Designing a minibinder against an ArsR-type helix-turn-helix protein

A surface rich in lysine and arginine poses a chemical problem: its charged side chains are flexible and well solvated, so a binder must compete with water for them while also fitting the nonpolar groups in between. This site, on an HTH arsR-type domain-containing protein from candidate-phyla bacteria, spreads such a mixture over helices and loops. All structures and effects on binding described here are computed estimates, with no experimental test behind them.

Target sequence: MSTLKTARGHAKRQLGRPRMPEWRKVLRAIENGARGVKEIASLARVPGRNMGTHLSTLRKRGFIKGYKDEMRVTANGRRELREGHGRYKKSR

Starting binder, 67 residues: MTLKELFELQYEEYKEFIENGAEKDDEELLEDMFEDHAEDGLGITDKKEIKKKAKEFVEYVKEKLSQ

Predicted structure:
Amino acid sequence: MSTLKTARGHAKRQLGRPRMPEWRKVLRAIENGARGVKEIASLARVPGRNMGTHLSTLRKRGFIKGYKDEMRVTANGRRELREGHGRYKKSR
Amino acid sequence: MTLKELFELQYEEYKEFIENGAEKDDEELLEDMFEDHAEDGLGITDKKEIKKKAKEFVEYVKEKLSQ
Repeated sequence: MSTLKTARGHAKRQLGRPRMPEWRKVLRAIENGARGVKEIASLARVPGRNMGTHLSTLRKRGFIKGYKDEMRVTANGRRELREGHGRYKKSR
Repeated sequence: MTLKELFELQYEEYKEFIENGAEKDDEELLEDMFEDHAEDGLGITDKKEIKKKAKEFVEYVKEKLSQ
């Protein structure tokens, strides 16, 4: 039994943490300045063929707004990136 | 913006998805793409109207891709 149960209710245990979902990798790439399908796919290491689905997911969740070079991560998207930090295995 | 302008903008984005490996006939994605921008782009909040115009966008893309 872990005597330090402090993170049990807010994040998964360090052991067995899941890999970051692709939509979240896309969100992080956009926050880091990637724009356009090729740039986002390369930086996020996510297949370009799925990019439309991921961008739609992010828009539906309110994490991004705008088009093309004016696409930006919203305050909610930045909150997701901060609060999800450490929830997932590190991705190279 | 106008409906025509949004159709054209979304069609250009869809062409970019296709160039990067997306399916040419992904009607579900096309409807999602339109619906994602209906309020911000057109000011429409009526869900029945948004759904109807999303299907019009699908037909617009099919016609454009067949040219």

Each step changes the binder and is compared with the reference, the best design so far. Target residues are always identified as such; all others are the binder's.

Step 1 combines E16→R, F17→Y and D40→Y. In the first helix, E16 contacts target V37 and K68, and F17 rests on target V37, G52 and L55; in the second, D40 pairs with target K65. The result is a large predicted loss, with no reliable binding pose. Lost charge pairing or a buried hydroxyl could be responsible.

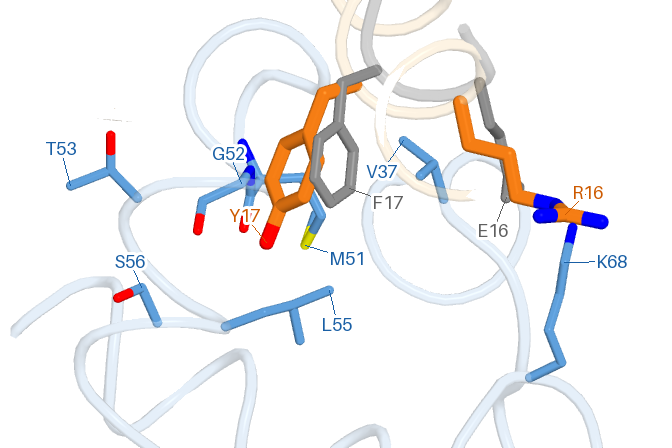
F17→Y and E16→R overlaid on the reference pose near target V37, L55 and K68, with old side chains gray, new ones orange and target residues blue. Throughout, dashed lines are the polar contacts of just the one model drawn; the discussion ignores those that don't recur across predictions.

Step 2 makes N20→L. The asparagine lies against target V37 and G48 and shares a backbone hydrogen bond with target R49. Predicted affinity rises, and this becomes the reference. Leucine keeps those contacts and reaches target K38, which also gains a salt bridge to E19, while E16 loosens from target V37. A nonpolar side chain probably suits the valine and the lysine's hydrocarbon stem better than an amide does.

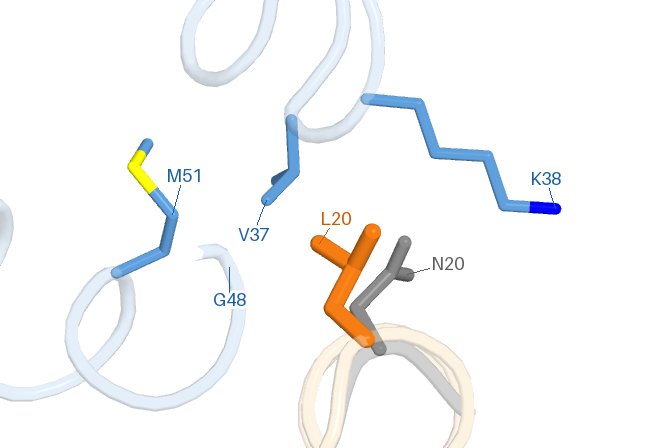
N20→L beside target V37, K38, G48 and M51.

Step 3 tries F17→L, replacing a ring that now covers target V37, M51, G52 and L55. The variant ranks far lower and cannot be placed confidently. Leucine is also hydrophobic, so the ring's size and flatness probably matter, perhaps for filling the space above the glycine.

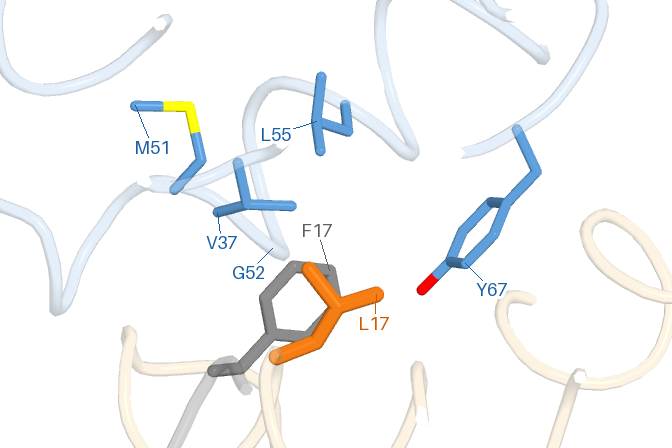
F17→L among target V37, M51, G52 and L55.

Step 4 brings L6→K, L29→S and H37→E. L6 grazes target Y67, L29 sits on target G52, and H37 hydrogen-bonds to target R59 and leans on target Y67. Predicted affinity falls sharply. S29 makes no lasting contact, E37 keeps only its packing against target R59, and D32 loses its salt bridge to target K60. Reduced nonpolar coverage is plausible as a cause, though no change is isolated.

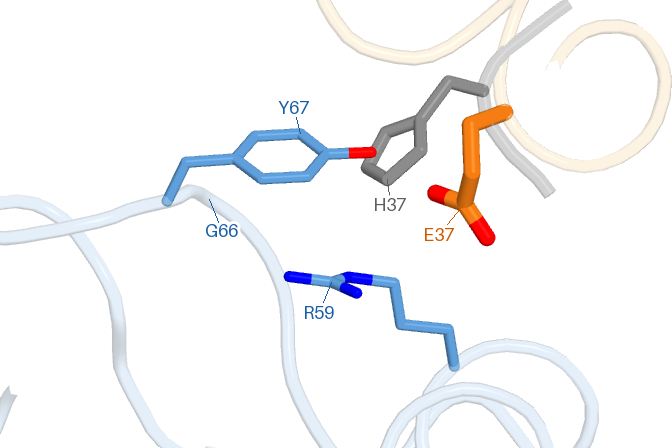
H37→E near target R59, G66 and Y67.

Step 5 makes A22→V in a loop, where alanine just brushes target R49. The predicted effect is strongly negative. Valine rests against that arginine and L20 reaches target M51, so the contacts do not explain the loss.

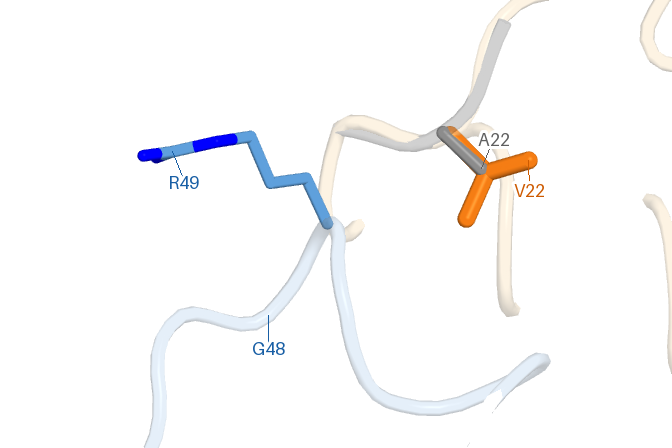
A22→V beside target G48 and R49.

Step 6 tries E12→A at a first-helix position that skims target K68. The prediction is essentially unchanged, and the reference stays. Alanine has no steady contact, suggesting that the glutamate contributes little.

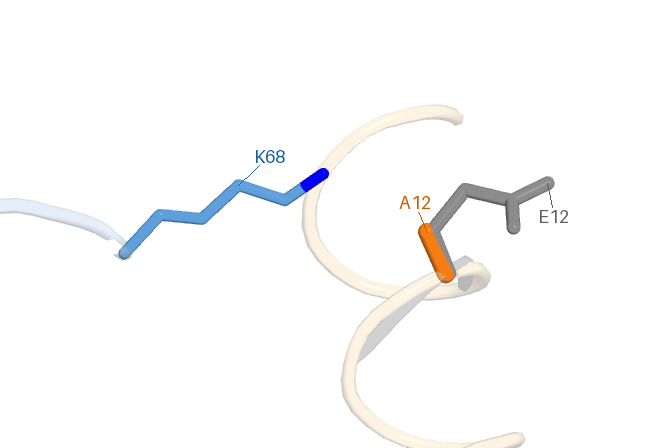
E12→A near target K68.

Step 7 combines L9→I, H37→M and D40→E. L9 lies against target Y67 and K68, H37 against target R59 and Y67, and D40 now only grazes target K65. This design comes out ahead in the prediction, and all three changes carry forward. I9 and M37 keep the same packing partners, although the histidine's hydrogen bond is gone. E40 lies along target K65 and hydrogen-bonds to the backbone of target G66, while E13 meets target V37. Glutamate's extra reach may help, but the credit belongs to the set.

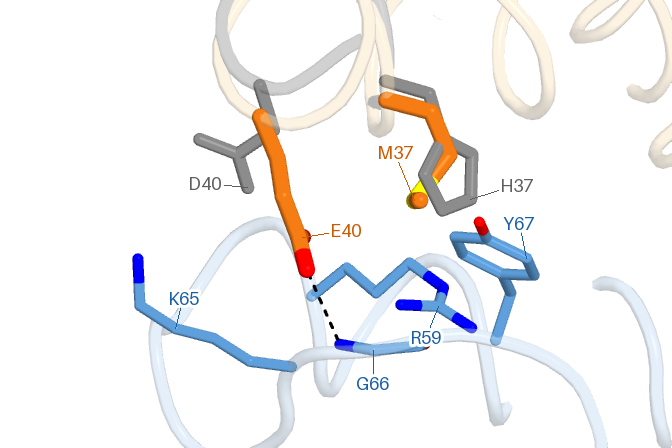
H37→M and D40→E with target R59, K65, G66 and Y67.

Step 8 introduces E13→K, E19→Q and A22→K. E13 touches target V37, E19 pairs with target K38, and A22 borders target R49. A large predicted loss follows, without a dependable pose. Removing two acids and adding two lysines probably works against such a basic surface, though size at position 22 could also matter.

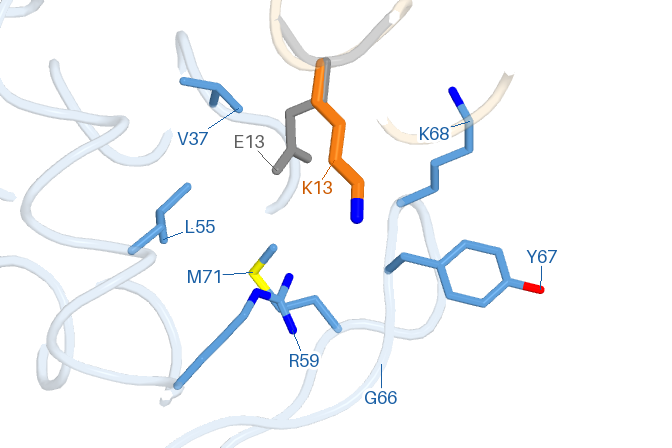
E13→K overlaid on the reference pose near target V37, R59 and K68.

Step 9 makes E16→D, E19→P and E40→I. E16 lightly touches target V37, E19 bridges to target K38, and E40 engages target K65 and G66. The design ranks far lower, and its placement is uncertain. Proline may distort the first helix, and isoleucine cannot supply glutamate's side-chain hydrogen bond.

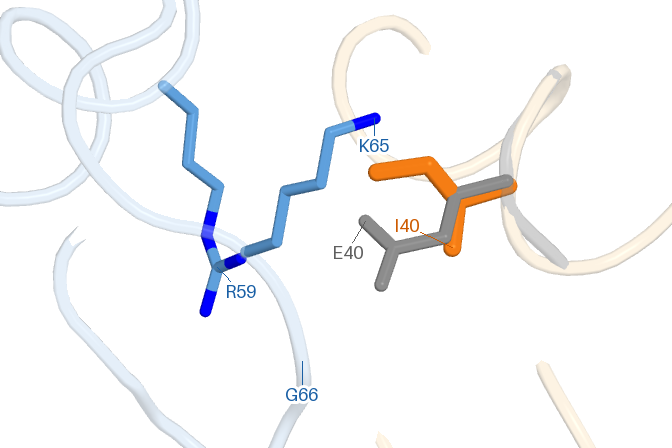
E40→I overlaid on the reference pose beside target R59, K65 and G66.

Step 10 tries D36→N in the second helix. The aspartate hydrogen-bonds to target S56, lies against target R59 and forms a salt bridge with target K60. The predicted effect is about neutral, so D36 stays. Asparagine gives up the salt bridge but bonds to both the side chain and backbone of target S56, which may compensate.

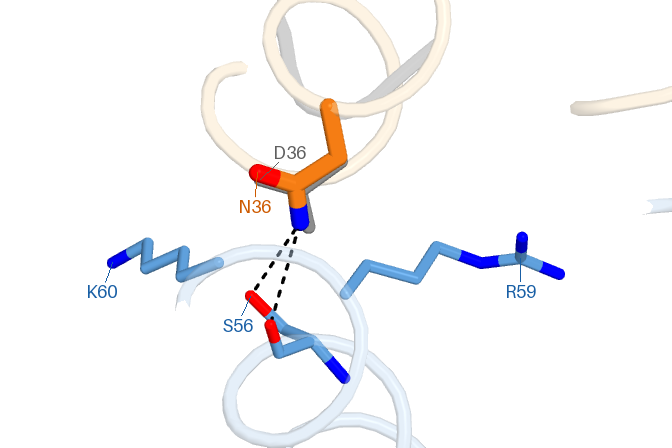
D36→N with target S56, R59 and K60.

Step 11 combines F17→Y, L20→I and L29→A. F17 and L20 flank target V37, while F17 and L29 both cover target G52. Predicted affinity falls steeply, and no convincing pose emerges. Adding a hydroxyl, moving a branch and shortening a side chain may together disrupt this nonpolar cluster.

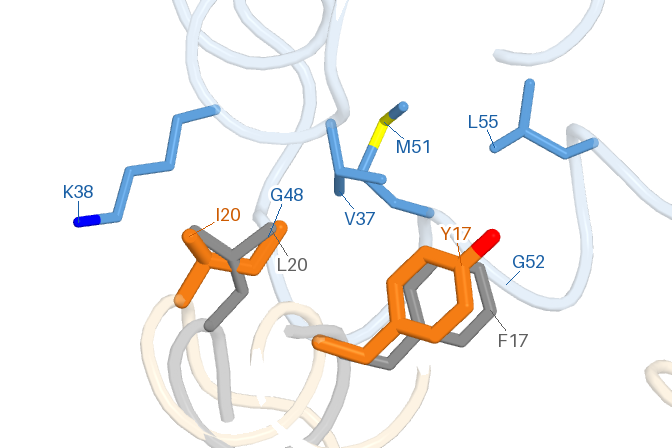
L20→I and F17→Y near target V37, K38, G52 and L55.

Step 12 makes I9→D, where isoleucine rests on target Y67 and K68. The variant comes out far behind in the prediction. Aspartate forms a salt bridge with the lysine but abandons the tyrosine. An exposed ion pair apparently cannot replace the nonpolar packing here.

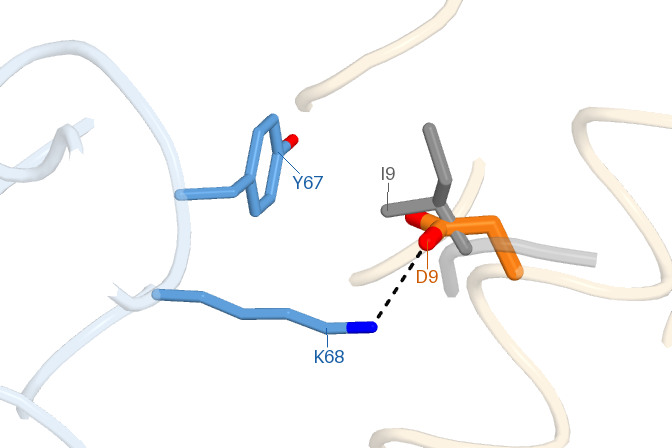
I9→D beside target Y67 and K68.

Step 13 tries M1→F at the binder's amino terminus, which touches target Y67. This gives a predicted loss. Phenylalanine still meets the tyrosine, but I9 loses contact with target K68, so the rigid ring may disturb neighboring packing.

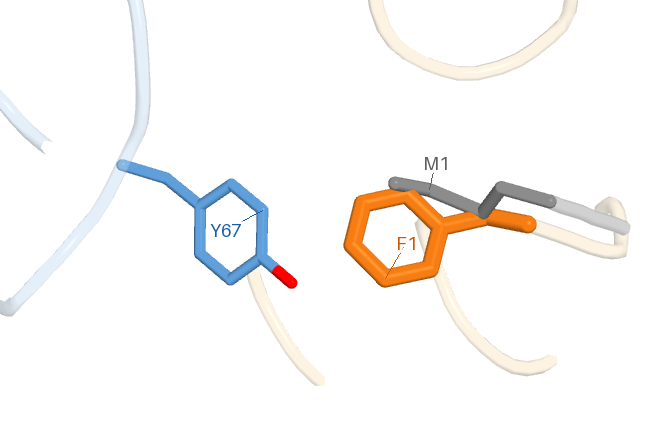
M1→F beside target Y67.

Step 14 brings F17→V, D36→Q and E40→L. F17 covers the patch around target G52, D36 engages target S56, R59 and K60, and E40 reaches target K65 and G66. The predicted effect is strongly negative, with no trustworthy pose. Losing the ring may be enough, given step 3, although the other changes could contribute.

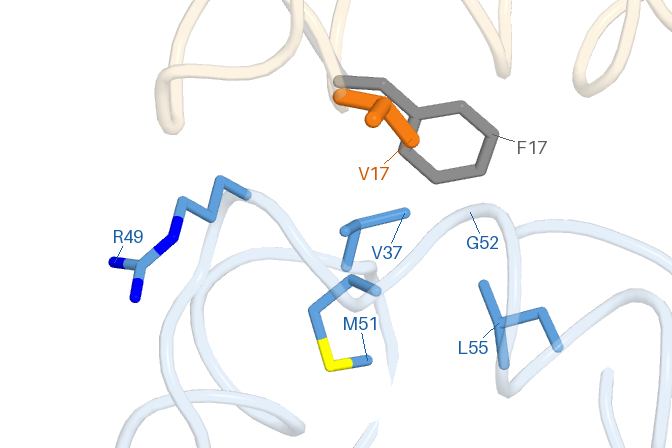
F17→V among target V37, M51, G52 and L55.

Step 15 makes A22→L, replacing the loop alanine at the edge of target R49. It ranks far lower, and the binder has no well-defined placement. Valine, lysine and leucine here all accompany large losses, suggesting that the loop's shape or the available space favors a small residue.

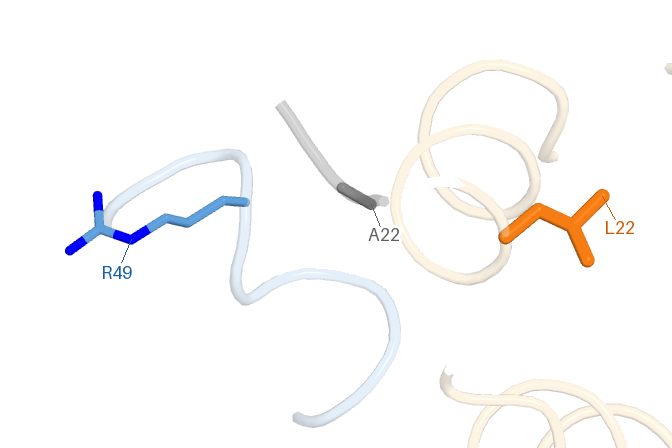
A22→L overlaid on the reference pose near target R49.

Step 16 combines K15→E, L20→F and M37→H. K15 has no steady partner, L20 contacts target V37, K38, G48 and R49, and M37 lies on target R59 and Y67. The predicted loss is large. F20 and H37 keep those partners and new polar contacts appear, but I9 leaves target Y67 and K68. The bulkier F20 might displace the first helix, though its effect cannot be separated from the others.

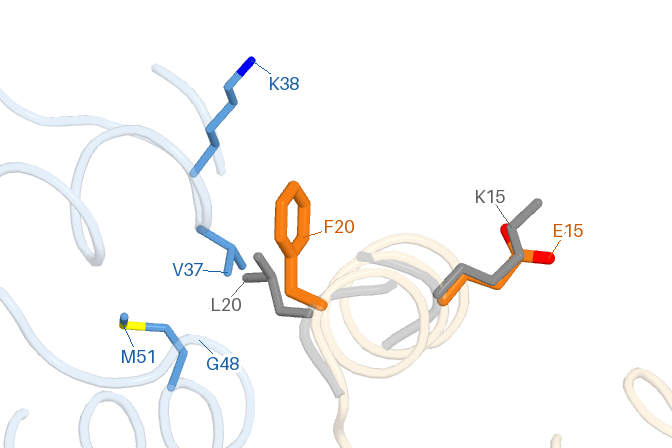
L20→F and K15→E with target V37, K38, G48 and M51.

Step 17 introduces L6→F, L20→M and D36→G. L6 has no stable contact, L20 sits against target V37, K38 and G48, and D36 against target S56, R59 and K60. The design ranks about level and is not adopted. M20 preserves leucine's contacts, F6 grazes target Y67, and G36 scarcely reaches the target. New interactions, of Q10 with target Y67 and E13 with target R59, may offset what is lost.

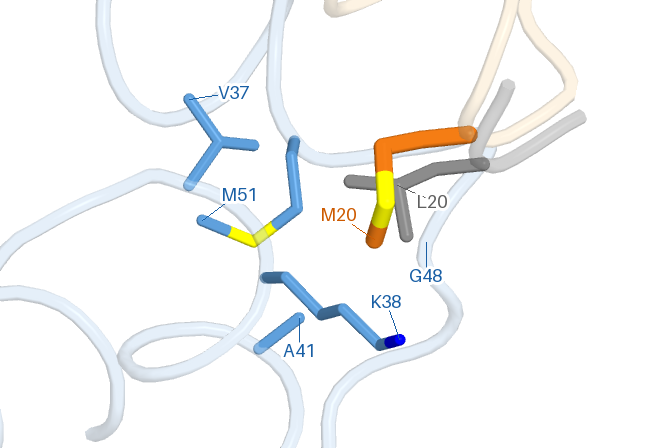
L20→M beside target V37, K38, G48 and M51.

Step 18 makes D36→E, lengthening the acid that faces target S56, R59 and K60. Predicted affinity falls sharply. Glutamate keeps the hydrogen bond to the serine, but the salt bridge disappears and the binder shifts. Since asparagine is tolerated, as is glycine alongside other changes, excess length is a likelier cause than the missing ion pair.

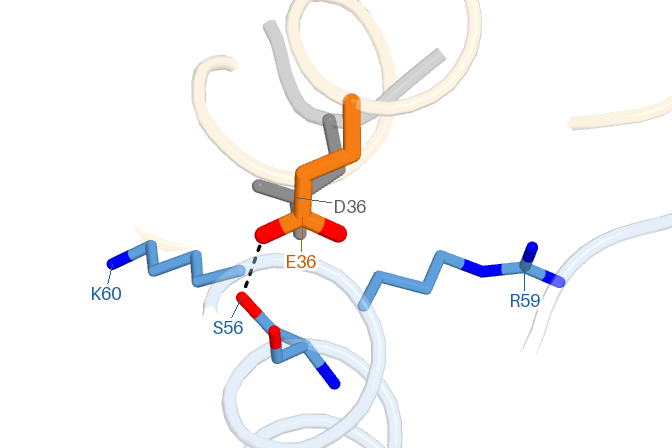
D36→E with target S56, R59 and K60.

The best design overall is the reference from step 7. It carries L9→I, N20→L, H37→M and D40→E, ranks far higher than the start, and has a confidently predicted interface.

Final binder: MTLKELFEIQYEEYKEFIELGAEKDDEELLEDMFEDMAEEGLGITDKKEIKKKAKEFVEYVKEKLSQ

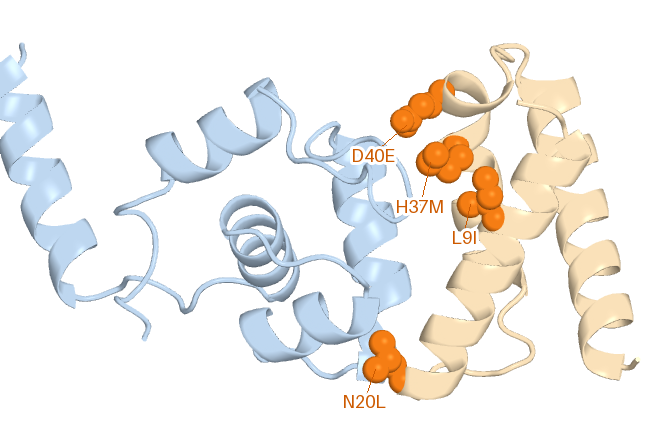
The final complex, with the target pale blue, the binder pale orange and side chains that differ from the start as orange spheres.

The predictions favor a nonpolar center bordered by acids. Phenylalanine at binder position 17 covers target V37, M51, G52 and L55, supported by L29 and by leucine, or possibly methionine, at 20. Around target Y67, they favor an aliphatic residue at 9 and methionine over phenylalanine at 1. M37 and E40, the latter reaching the target's loop backbone, are favored as part of a set with I9. At the border, E19 pairs with target K38, and D32 and D36 with target K60, although position 36 seems to need a short side chain more than a charge. The predictions argue against replacing the ring at 17, putting an acid at 9, enlarging A22 or lengthening D36 and, less certainly, against proline in the first helix or added positive charge facing this basic target.